# Mutations in a nanobody against a mycobacterial anti-sigma factor antagonist

The target is an anti-sigma factor antagonist from Mycobacteriaceae: MQQFTEREVDGVIVVAAMGAVDMLTAPQLQDVITAAAQRKPSGLIVDMTEVDFLGSAGMQVLMASRNKLDPQTRFAVVADGPATSRPLKITGIADYIEMFSALDVALTNFSS

The starting nanobody, numbered sequentially rather than by an antibody scheme, is: EVQLVESGGGLVQPGGSLRLSCAASGFLSPGIVIIGWVRRAPGKGEELVARIIVQFGLTYYADSVKGRFTISADISKNTAYLQMNSLRVEDTAVYYCARGVFDDEPGELPFIWGQGTLVTVSS

Folding the sequences together gives this model.
Amino acid sequence: MQQFTEREVDGVIVVAAMGAVDMLTAPQLQDVITAAAQRKPSGLIVDMTEVDFLGSAGMQVLMASRNKLDPQTRFAVVADGPATSRPLKITGIADYIEMFSALDVALTNFSS
Amino acid sequence: EVQLVESGGGLVQPGGSLRLSCAASGFLSPGIVIIGWVRRAPGKGEELVARIIVQFGLTYYADSVKGRFTISADISKNTAYLQMNSLRVEDTAVYYCARGVFDDEPGELPFIWGQGTLVTVSS
């Protein structure tokens, strides 16, 4: 089972992550996001519903991705819990990344 | 162990400028480092004036200081700065530097505070 997978929903690429996103795994997440971004989707969502640890290395990948994406690609994360949204909020990074509590909420919002 | 030493406060006339410095005894952590400036005017509560997320250069400013103050960090010198321009009487306060590090430990993000430096804006 791959830790980072992707699929496309109506021009939006969803990168689903699971497990720990830390110094050991964050480079793989970066690679998946970079490849997805090259297709210039209308949106790119990193779904962290199944992530049980989001470390500083993972958050650095999210910020680097947000900063490097084509301005026409809307970027967001799905994070709602102590493992994911909490570290984003406590560091202040949540003020700079669009966040949704669930993937279906994010996808509905992107289609509006 | 990290210790913070603020400097650069003083008496200045309205419209003047000061640059506050916050020297850290430790260096940038592999974690996410947040440096903030908080001020406390006599008889008033705390106001977060400016914050920088050091690794990303992301800044926040209170509405009361936007366009007048600039926060920055020089990693090579372990020092953060607050450039204060167009000072007003209402900027009179003790200014504290605060540093927090998110290093992947669960729980609250503890901030370490300096002792403060007084800025007085008066004609």

All structures and outcomes here are computed predictions, and none has been tested by experiment.

## G31P

The G31P mutation is predicted to boost affinity for the target. In the starting design, G31 in CDR1 only grazes target S56. Proline packs against that serine and its backbone hydrogen-bonds to target Q60, while binder L109 gains contact with target T91. The ring probably helps by adding surface and stiffening the loop. This mutant becomes the reference, the best design so far, on which further mutations are made.

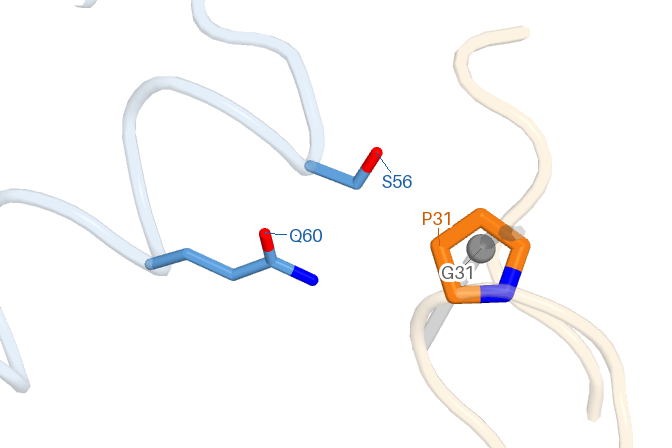
G31P beside target S56 and Q60, with the old side chain in gray, the new one in orange and target residues in blue. In every panel, a dashed line is a polar contact in that particular model; the text counts only contacts that most of the models share.

## I32L and F102Y

Together, I32L and F102Y make predicted binding much weaker. In the reference, binder I32 and F102 both rest on target S56, M59 and T91, and F102 also reaches from CDR3 to target G55, P87 and I90. The mutant cannot be placed reliably on the target. Reshaping two side chains on a shared patch may spoil their fit, but neither can be blamed individually. The reference is unchanged.

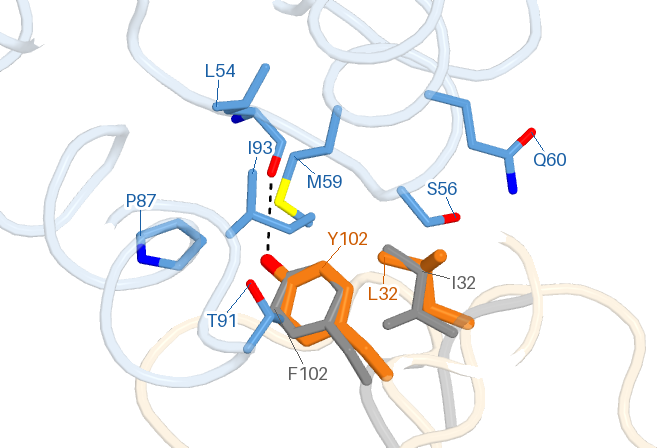
I32L and F102Y among target residues including S56, M59, P87 and T91.

## I32L and P106S

Once I32L and P106S are introduced, the nanobody becomes a tighter binder in the model. L32 covers the same target residues as the isoleucine, S56, M59 and T91. Position 106 in CDR3 has no lasting target contact as either proline or serine, and binder L109 loses its contact with target T91. These contacts do not explain the gain, though leucine at 32 is evidently acceptable here. Both mutations are carried forward.

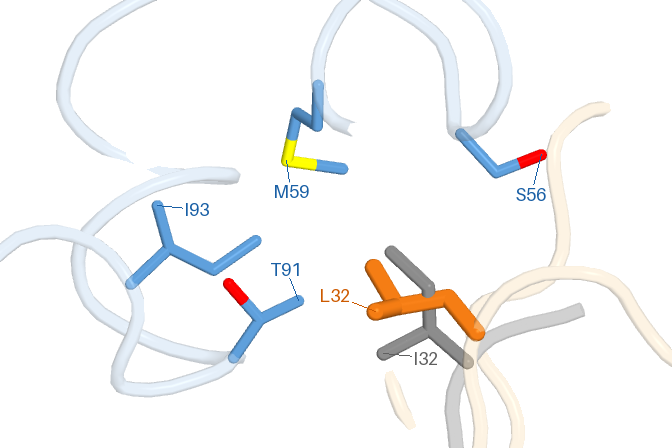
I32L with target S56, M59, T91 and I93.

## L58I, D104T and E108H

L58I, D104T and E108H seem to diminish predicted affinity sharply. In the reference, binder L58 lies against target M63 and Y96, binder D104 hydrogen-bonds to the backbone and side chain of target S56, and binder E108 forms a salt bridge with target R86. No dependable complex emerges for the mutant. Removing both carboxylates from CDR3 plausibly costs its polar anchors, although L58I may contribute. None of the mutations is kept.

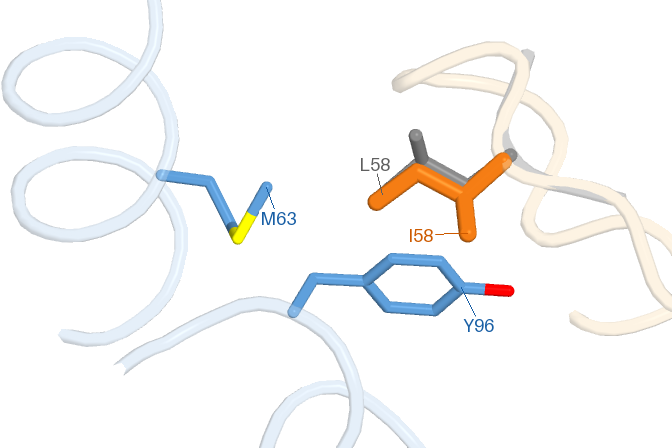
L58I, overlaid on the reference pose, beside target M63 and Y96.

## F102Y and G107D

The binder bearing F102Y and G107D is predicted to engage the target far less tightly than the reference does. Y102 retains target M59, P87, I90 and T91 but gives up G55 and S56. D107 keeps the glycine's backbone hydrogen bond to target R86, adds a salt bridge to it and touches target P87. Meanwhile, binder E108 loses its own bridge to that arginine.

The neighbouring acids may compete for one partner, so that the new bridge merely replaces the old, but the tyrosine's share in the loss is unknown. The reference stays.

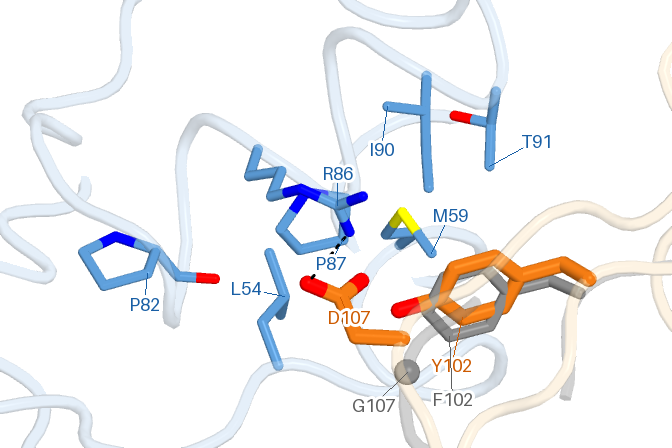
F102Y and G107D near target M59, R86, P87, I90 and T91.

## V101L

The V101L mutation severely compromises predicted affinity. Neither valine nor leucine at this CDR3 position makes a persistent contact with the target, so the interface offers no direct explanation. In this background, the change might alter how the loop presents the adjacent binder F102. The reference keeps valine.

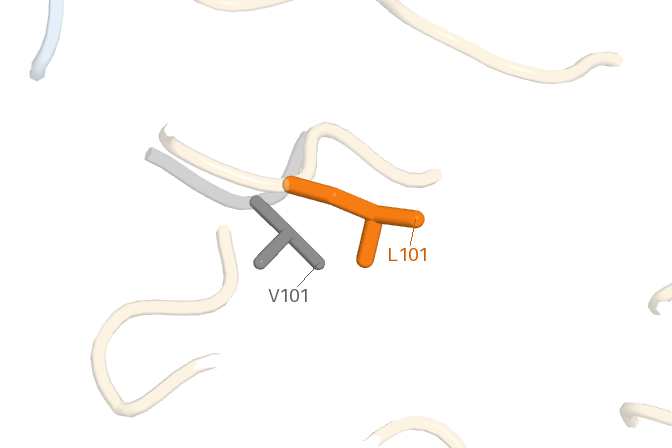
V101L, with no target residue near enough to be drawn.

## I53N, Q55T and L58T

I53N, Q55T and L58T make modelled binding much weaker. In the reference CDR2, I53 sits against target G92, I93 and Y96, L58 meets target M63 and Y96, and Q55 has no stable partner on the target. The mutant has no trustworthy bound position. Small polar side chains are probably a poor match for this largely nonpolar patch, though the individual effects are not separated. All three mutations are dropped.

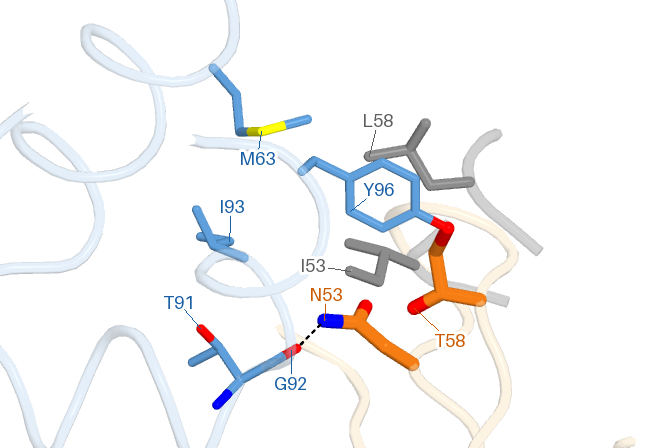
I53N and L58T with target M63, T91, G92, I93 and Y96.

## P31G, R51K and L109V

Once P31G, R51K and L109V are introduced, the nanobody is expected to be a weaker binder. Returning to glycine at 31 removes the contacts with target S56 and Q60. Binder R51 forms a salt bridge with target D95 and a hydrogen bond to target Y96, whereas lysine only brushes target G92. V109 still meets target I90, and binder L32 gains target Q60.

Lysine keeps the charge but lacks arginine's reach and broad hydrogen-bonding head. That loss and the reversal of the helpful G31P are both likely contributors. The reference is retained.

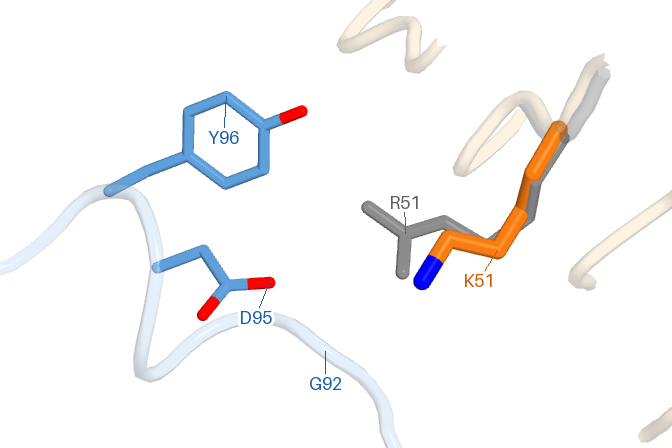
R51K beside target G92, D95 and Y96.

## F102V

F102V seems to diminish computed affinity greatly. The binder's phenylalanine spans target G55, S56, M59, P87, I90 and T91, and with valine the model finds no convincing way to seat the nanobody. As a lone mutation, this ties the loss to position 102, where a short, branched side chain probably cannot fill the space that an aromatic ring occupies. It is not carried forward.

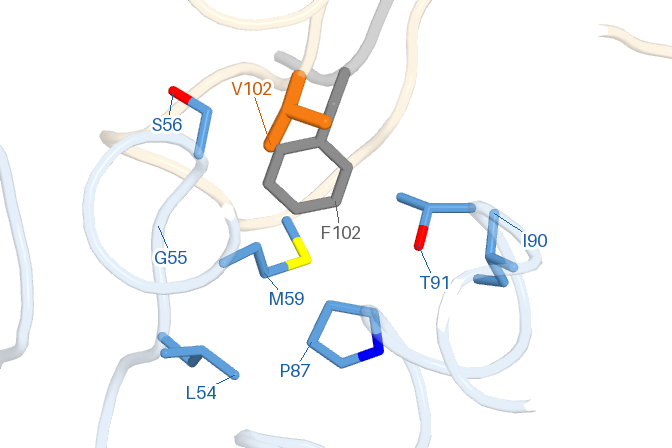
F102V among target residues including S56, M59, P87, I90 and T91.

## L58A and F102Y

The binder bearing L58A and F102Y is predicted to engage the target more tightly than the reference does. A58 keeps target Y96 and releases M63. Y102 again holds target M59, P87, I90 and T91 without G55 and S56. Elsewhere, binder F56 gains target A64, and binder P31 and L32 pack against target Q60, although the proline's hydrogen bond to it disappears.

F102Y also appears in two much poorer mutants, so its effect seems to depend on the accompanying residues. A smaller residue at 58 may let the loops settle differently, but neither mutation is tested alone. This mutant is the new reference.

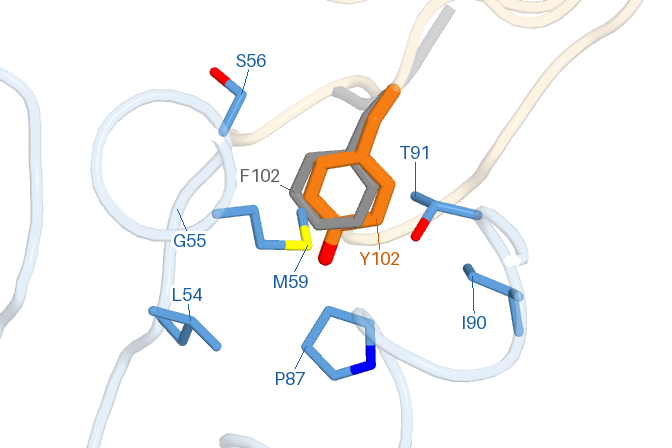
F102Y with target G55, S56, M59, P87, I90 and T91.

## R51K, I53Y and G107F

The R51K, I53Y and G107F mutations heavily compromise predicted affinity. In the reference, binder R51 pairs with target D95, I53 touches target I93, and the backbone of G107 hydrogen-bonds to target R86. The mutant's placement is too uncertain to read contacts from. Lysine may again miss target D95, and the larger residues at 53 and 107 may crowd the interface or strain a loop. The set is discarded.

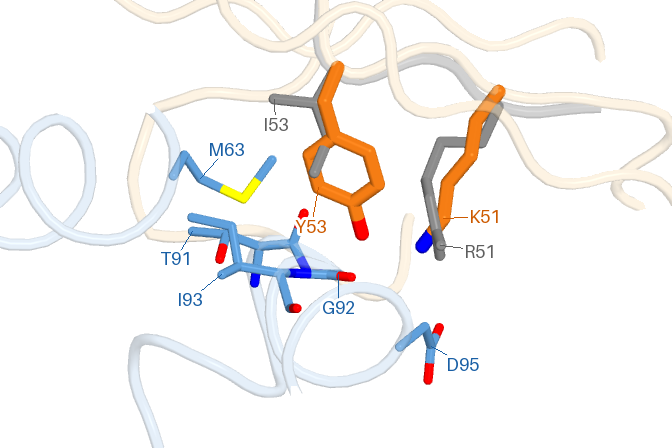
R51K and I53Y, overlaid on the reference pose, near target M63, G92, I93 and D95.

## I53F and P110R

I53F and P110R make predicted binding weaker. Binder F53 extends the isoleucine's contact with target I93 to G92 and Y96. Position 110 has no steady hold on the target before or after, but binder L109 loses target I90 and binder L32 loses target Q60. Replacing the proline may loosen CDR3 enough to outweigh any benefit of the ring's wider coverage. The reference does not change.

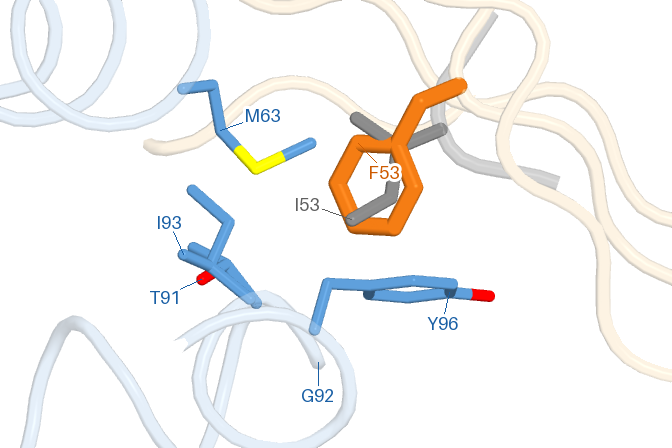
I53F with target M63, T91, G92, I93 and Y96.

## I53F, Q55Y and V101L

Once I53F, Q55Y and V101L are introduced, the nanobody is predicted to become a tighter binder. Where I53 meets only target I93, the phenylalanine also covers target M63, G92 and Y96. Binder R51 regains a hydrogen bond to target Y96, and the backbone of binder F56 forms one with target N67. Positions 55 and 101 remain without consistent target contacts.

Fuller packing at 53 is the most visible explanation, though it is not isolated. V101L, very harmful alone in an earlier background, is accommodated in this combination. All three mutations enter the reference.

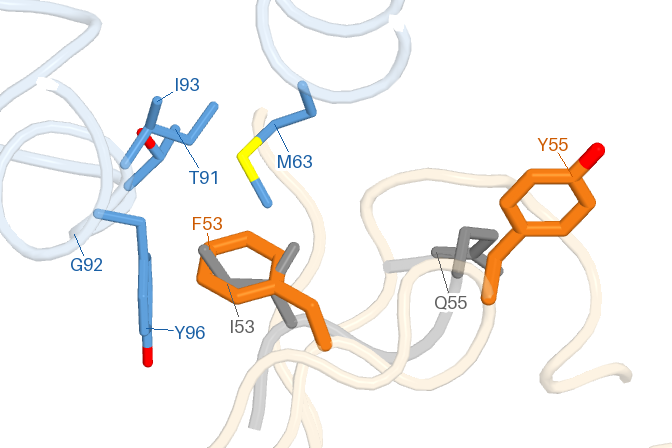
I53F and Q55Y, shown with target M63, G92, I93 and Y96.

## I34T and V54P

I34T and V54P seem to diminish modelled affinity substantially. Binder residue 34 only skims target T91 in either form, and residue 54 has no regular target contact. Hydrogen bonds nevertheless vanish elsewhere: from binder R51 and the T59 backbone to target Y96, and from the binder G107 backbone to target R86. Proline may distort CDR2, or threonine may weaken the packing that supports the loops. Neither is adopted.

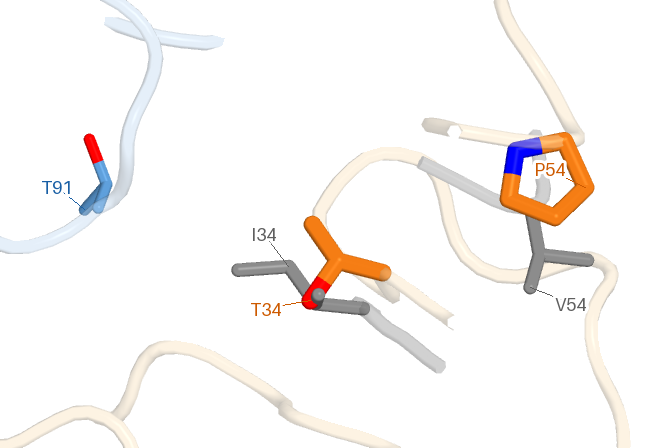
I34T and V54P, shown with target T91.

## I34S

The binder bearing I34S is expected to engage the target far less tightly than the reference does. I34 makes only glancing contact with target T91, yet serine leaves the nanobody without a well-defined bound pose. Along with the previous mutant, this suggests that nonpolar bulk at 34 supports the binder's own binding surface. Isoleucine stays.

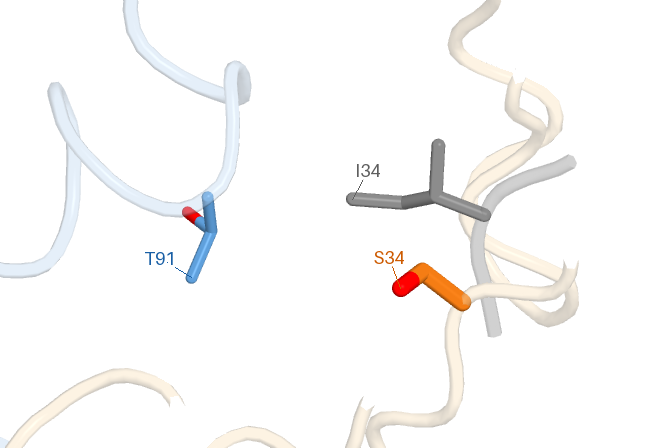
I34S beside target T91.

## D104T and L109M

The D104T and L109M mutations strongly compromise computed affinity. Binder D104 lies against target F53, G55 and S56, hydrogen-bonding to the serine's backbone and side chain, while binder L109 touches target I90. The mutant yields no reliable complex. Both mutants containing D104T fare this way, which suggests that threonine cannot replace the carboxylate, although neither isolates it. The reference stands.

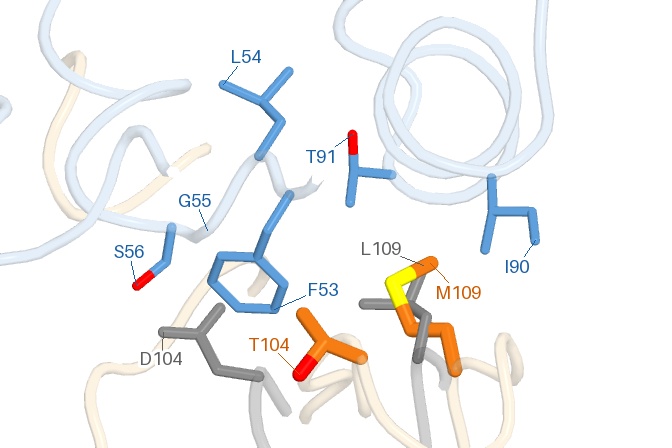
D104T and L109M near target F53, G55, S56 and I90.

## P110R

P110R makes predicted binding weaker. Neither residue at 110 holds a contact with the target, but the neighbouring binder L109 again loses target I90, even as binder L32 gains target I93. The proline probably positions L109 by restricting the backbone. This result also suggests that P110R could account for the earlier loss when paired with I53F. Proline is retained.

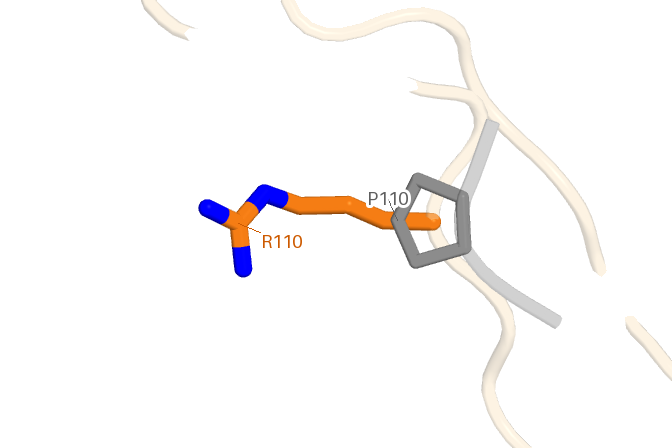
P110R, with no target residue within drawing distance.

## P31A and F53Q

Once P31A and F53Q are introduced, the nanobody becomes a far weaker binder in the model. A31 keeps the proline's contact with target Q60. Glutamine at 53, however, trades the ring's packing against target M63, G92, I93 and Y96 for faint contact with target M63 and T91.

The nanobody shifts: its R51 loses target D95 and Y96, and its F56 loses target Q60. New contacts from binder L32 to target M63, and from binder Y55 to target M63 and N67, do not compensate. Loss of the nonpolar ring is the likelier cause, and both mutations are rejected.

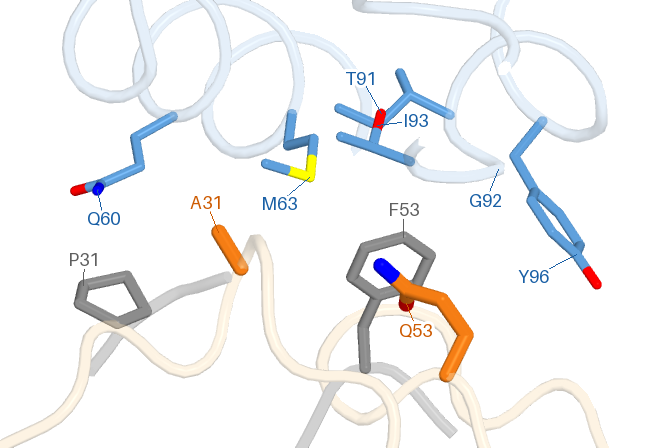
P31A and F53Q with target Q60, M63, T91, G92, I93 and Y96.

## L32F and R51L

L32F and R51L seem to diminish predicted affinity by a wide margin. F32 keeps target S56, M59 and Q60 and adds T91 and I93, but L51 has nothing to replace the arginine's bonds to target D95 and Y96. The pose moves, with binder F53 leaving target I93 and Y96 for T91, and binder F56 leaving target Q60 to take over I93 and Y96. The extra packing apparently cannot offset the lost polar anchor, and the larger ring at 32 may itself displace CDR2. The reference is kept.

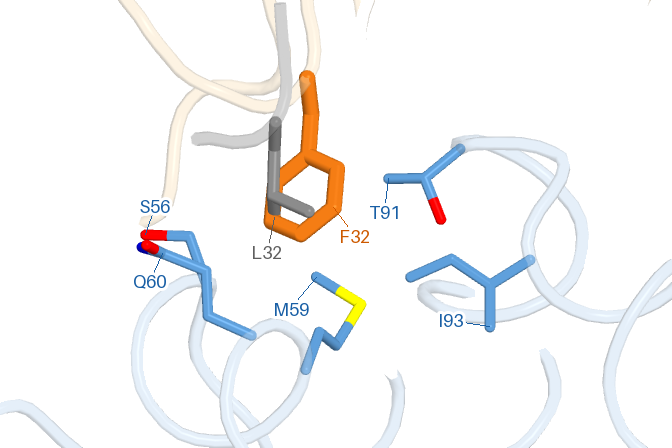
L32F among target S56, M59, Q60, T91 and I93.

## The final design

The best design overall is the reference established by I53F, Q55Y and V101L, which also carries G31P, I32L, L58A, F102Y and P106S. It is predicted to bind far better than the starting nanobody, with a confidently modelled interface.

Its sequence is: EVQLVESGGGLVQPGGSLRLSCAASGFLSPPLVIIGWVRRAPGKGEELVARIFVYFGATYYADSVKGRFTISADISKNTAYLQMNSLRVEDTAVYYCARGLYDDESGELPFIWGQGTLVTVSS

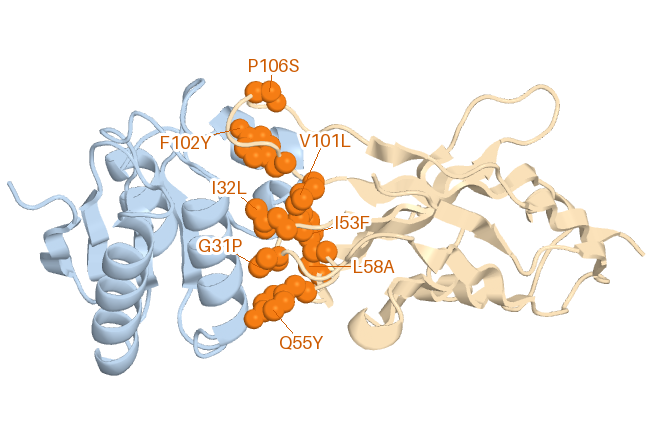
The final complex, with the target in pale blue, the binder in pale orange and side chains that differ from the start as orange spheres.

## What this target wants from a binder

The predictions favor aromatic side chains on two largely nonpolar patches. Binder position 102 covers target M59, P87, I90 and T91, with phenylalanine or, in the combination that includes A58, tyrosine. Phenylalanine at binder 53 covers target M63, G92, I93 and Y96. Around these, binder P31, L32 and F56 line the target helix from S56 to N67, a small A58 suffices against target Y96, and binder L109 meets target I90.

The favored designs also keep specific polar partners: arginine at binder 51 for target D95 and Y96, aspartate at 104 for target S56, and glutamate at 108 for target R86. The backbones of binder T59 and G107 add hydrogen bonds to target Y96 and R86, respectively.

The predictions argue against valine at binder 102, polar residues at 53, an extra acid at 107 and replacement of the charged anchors, though most of that evidence comes from combined mutations. They also favor keeping binder I34 and P110, which have little or no target contact but appear to support the residues that do. Mutations such as F102Y and V101L fare differently in different backgrounds, so each new combination needs its own assessment.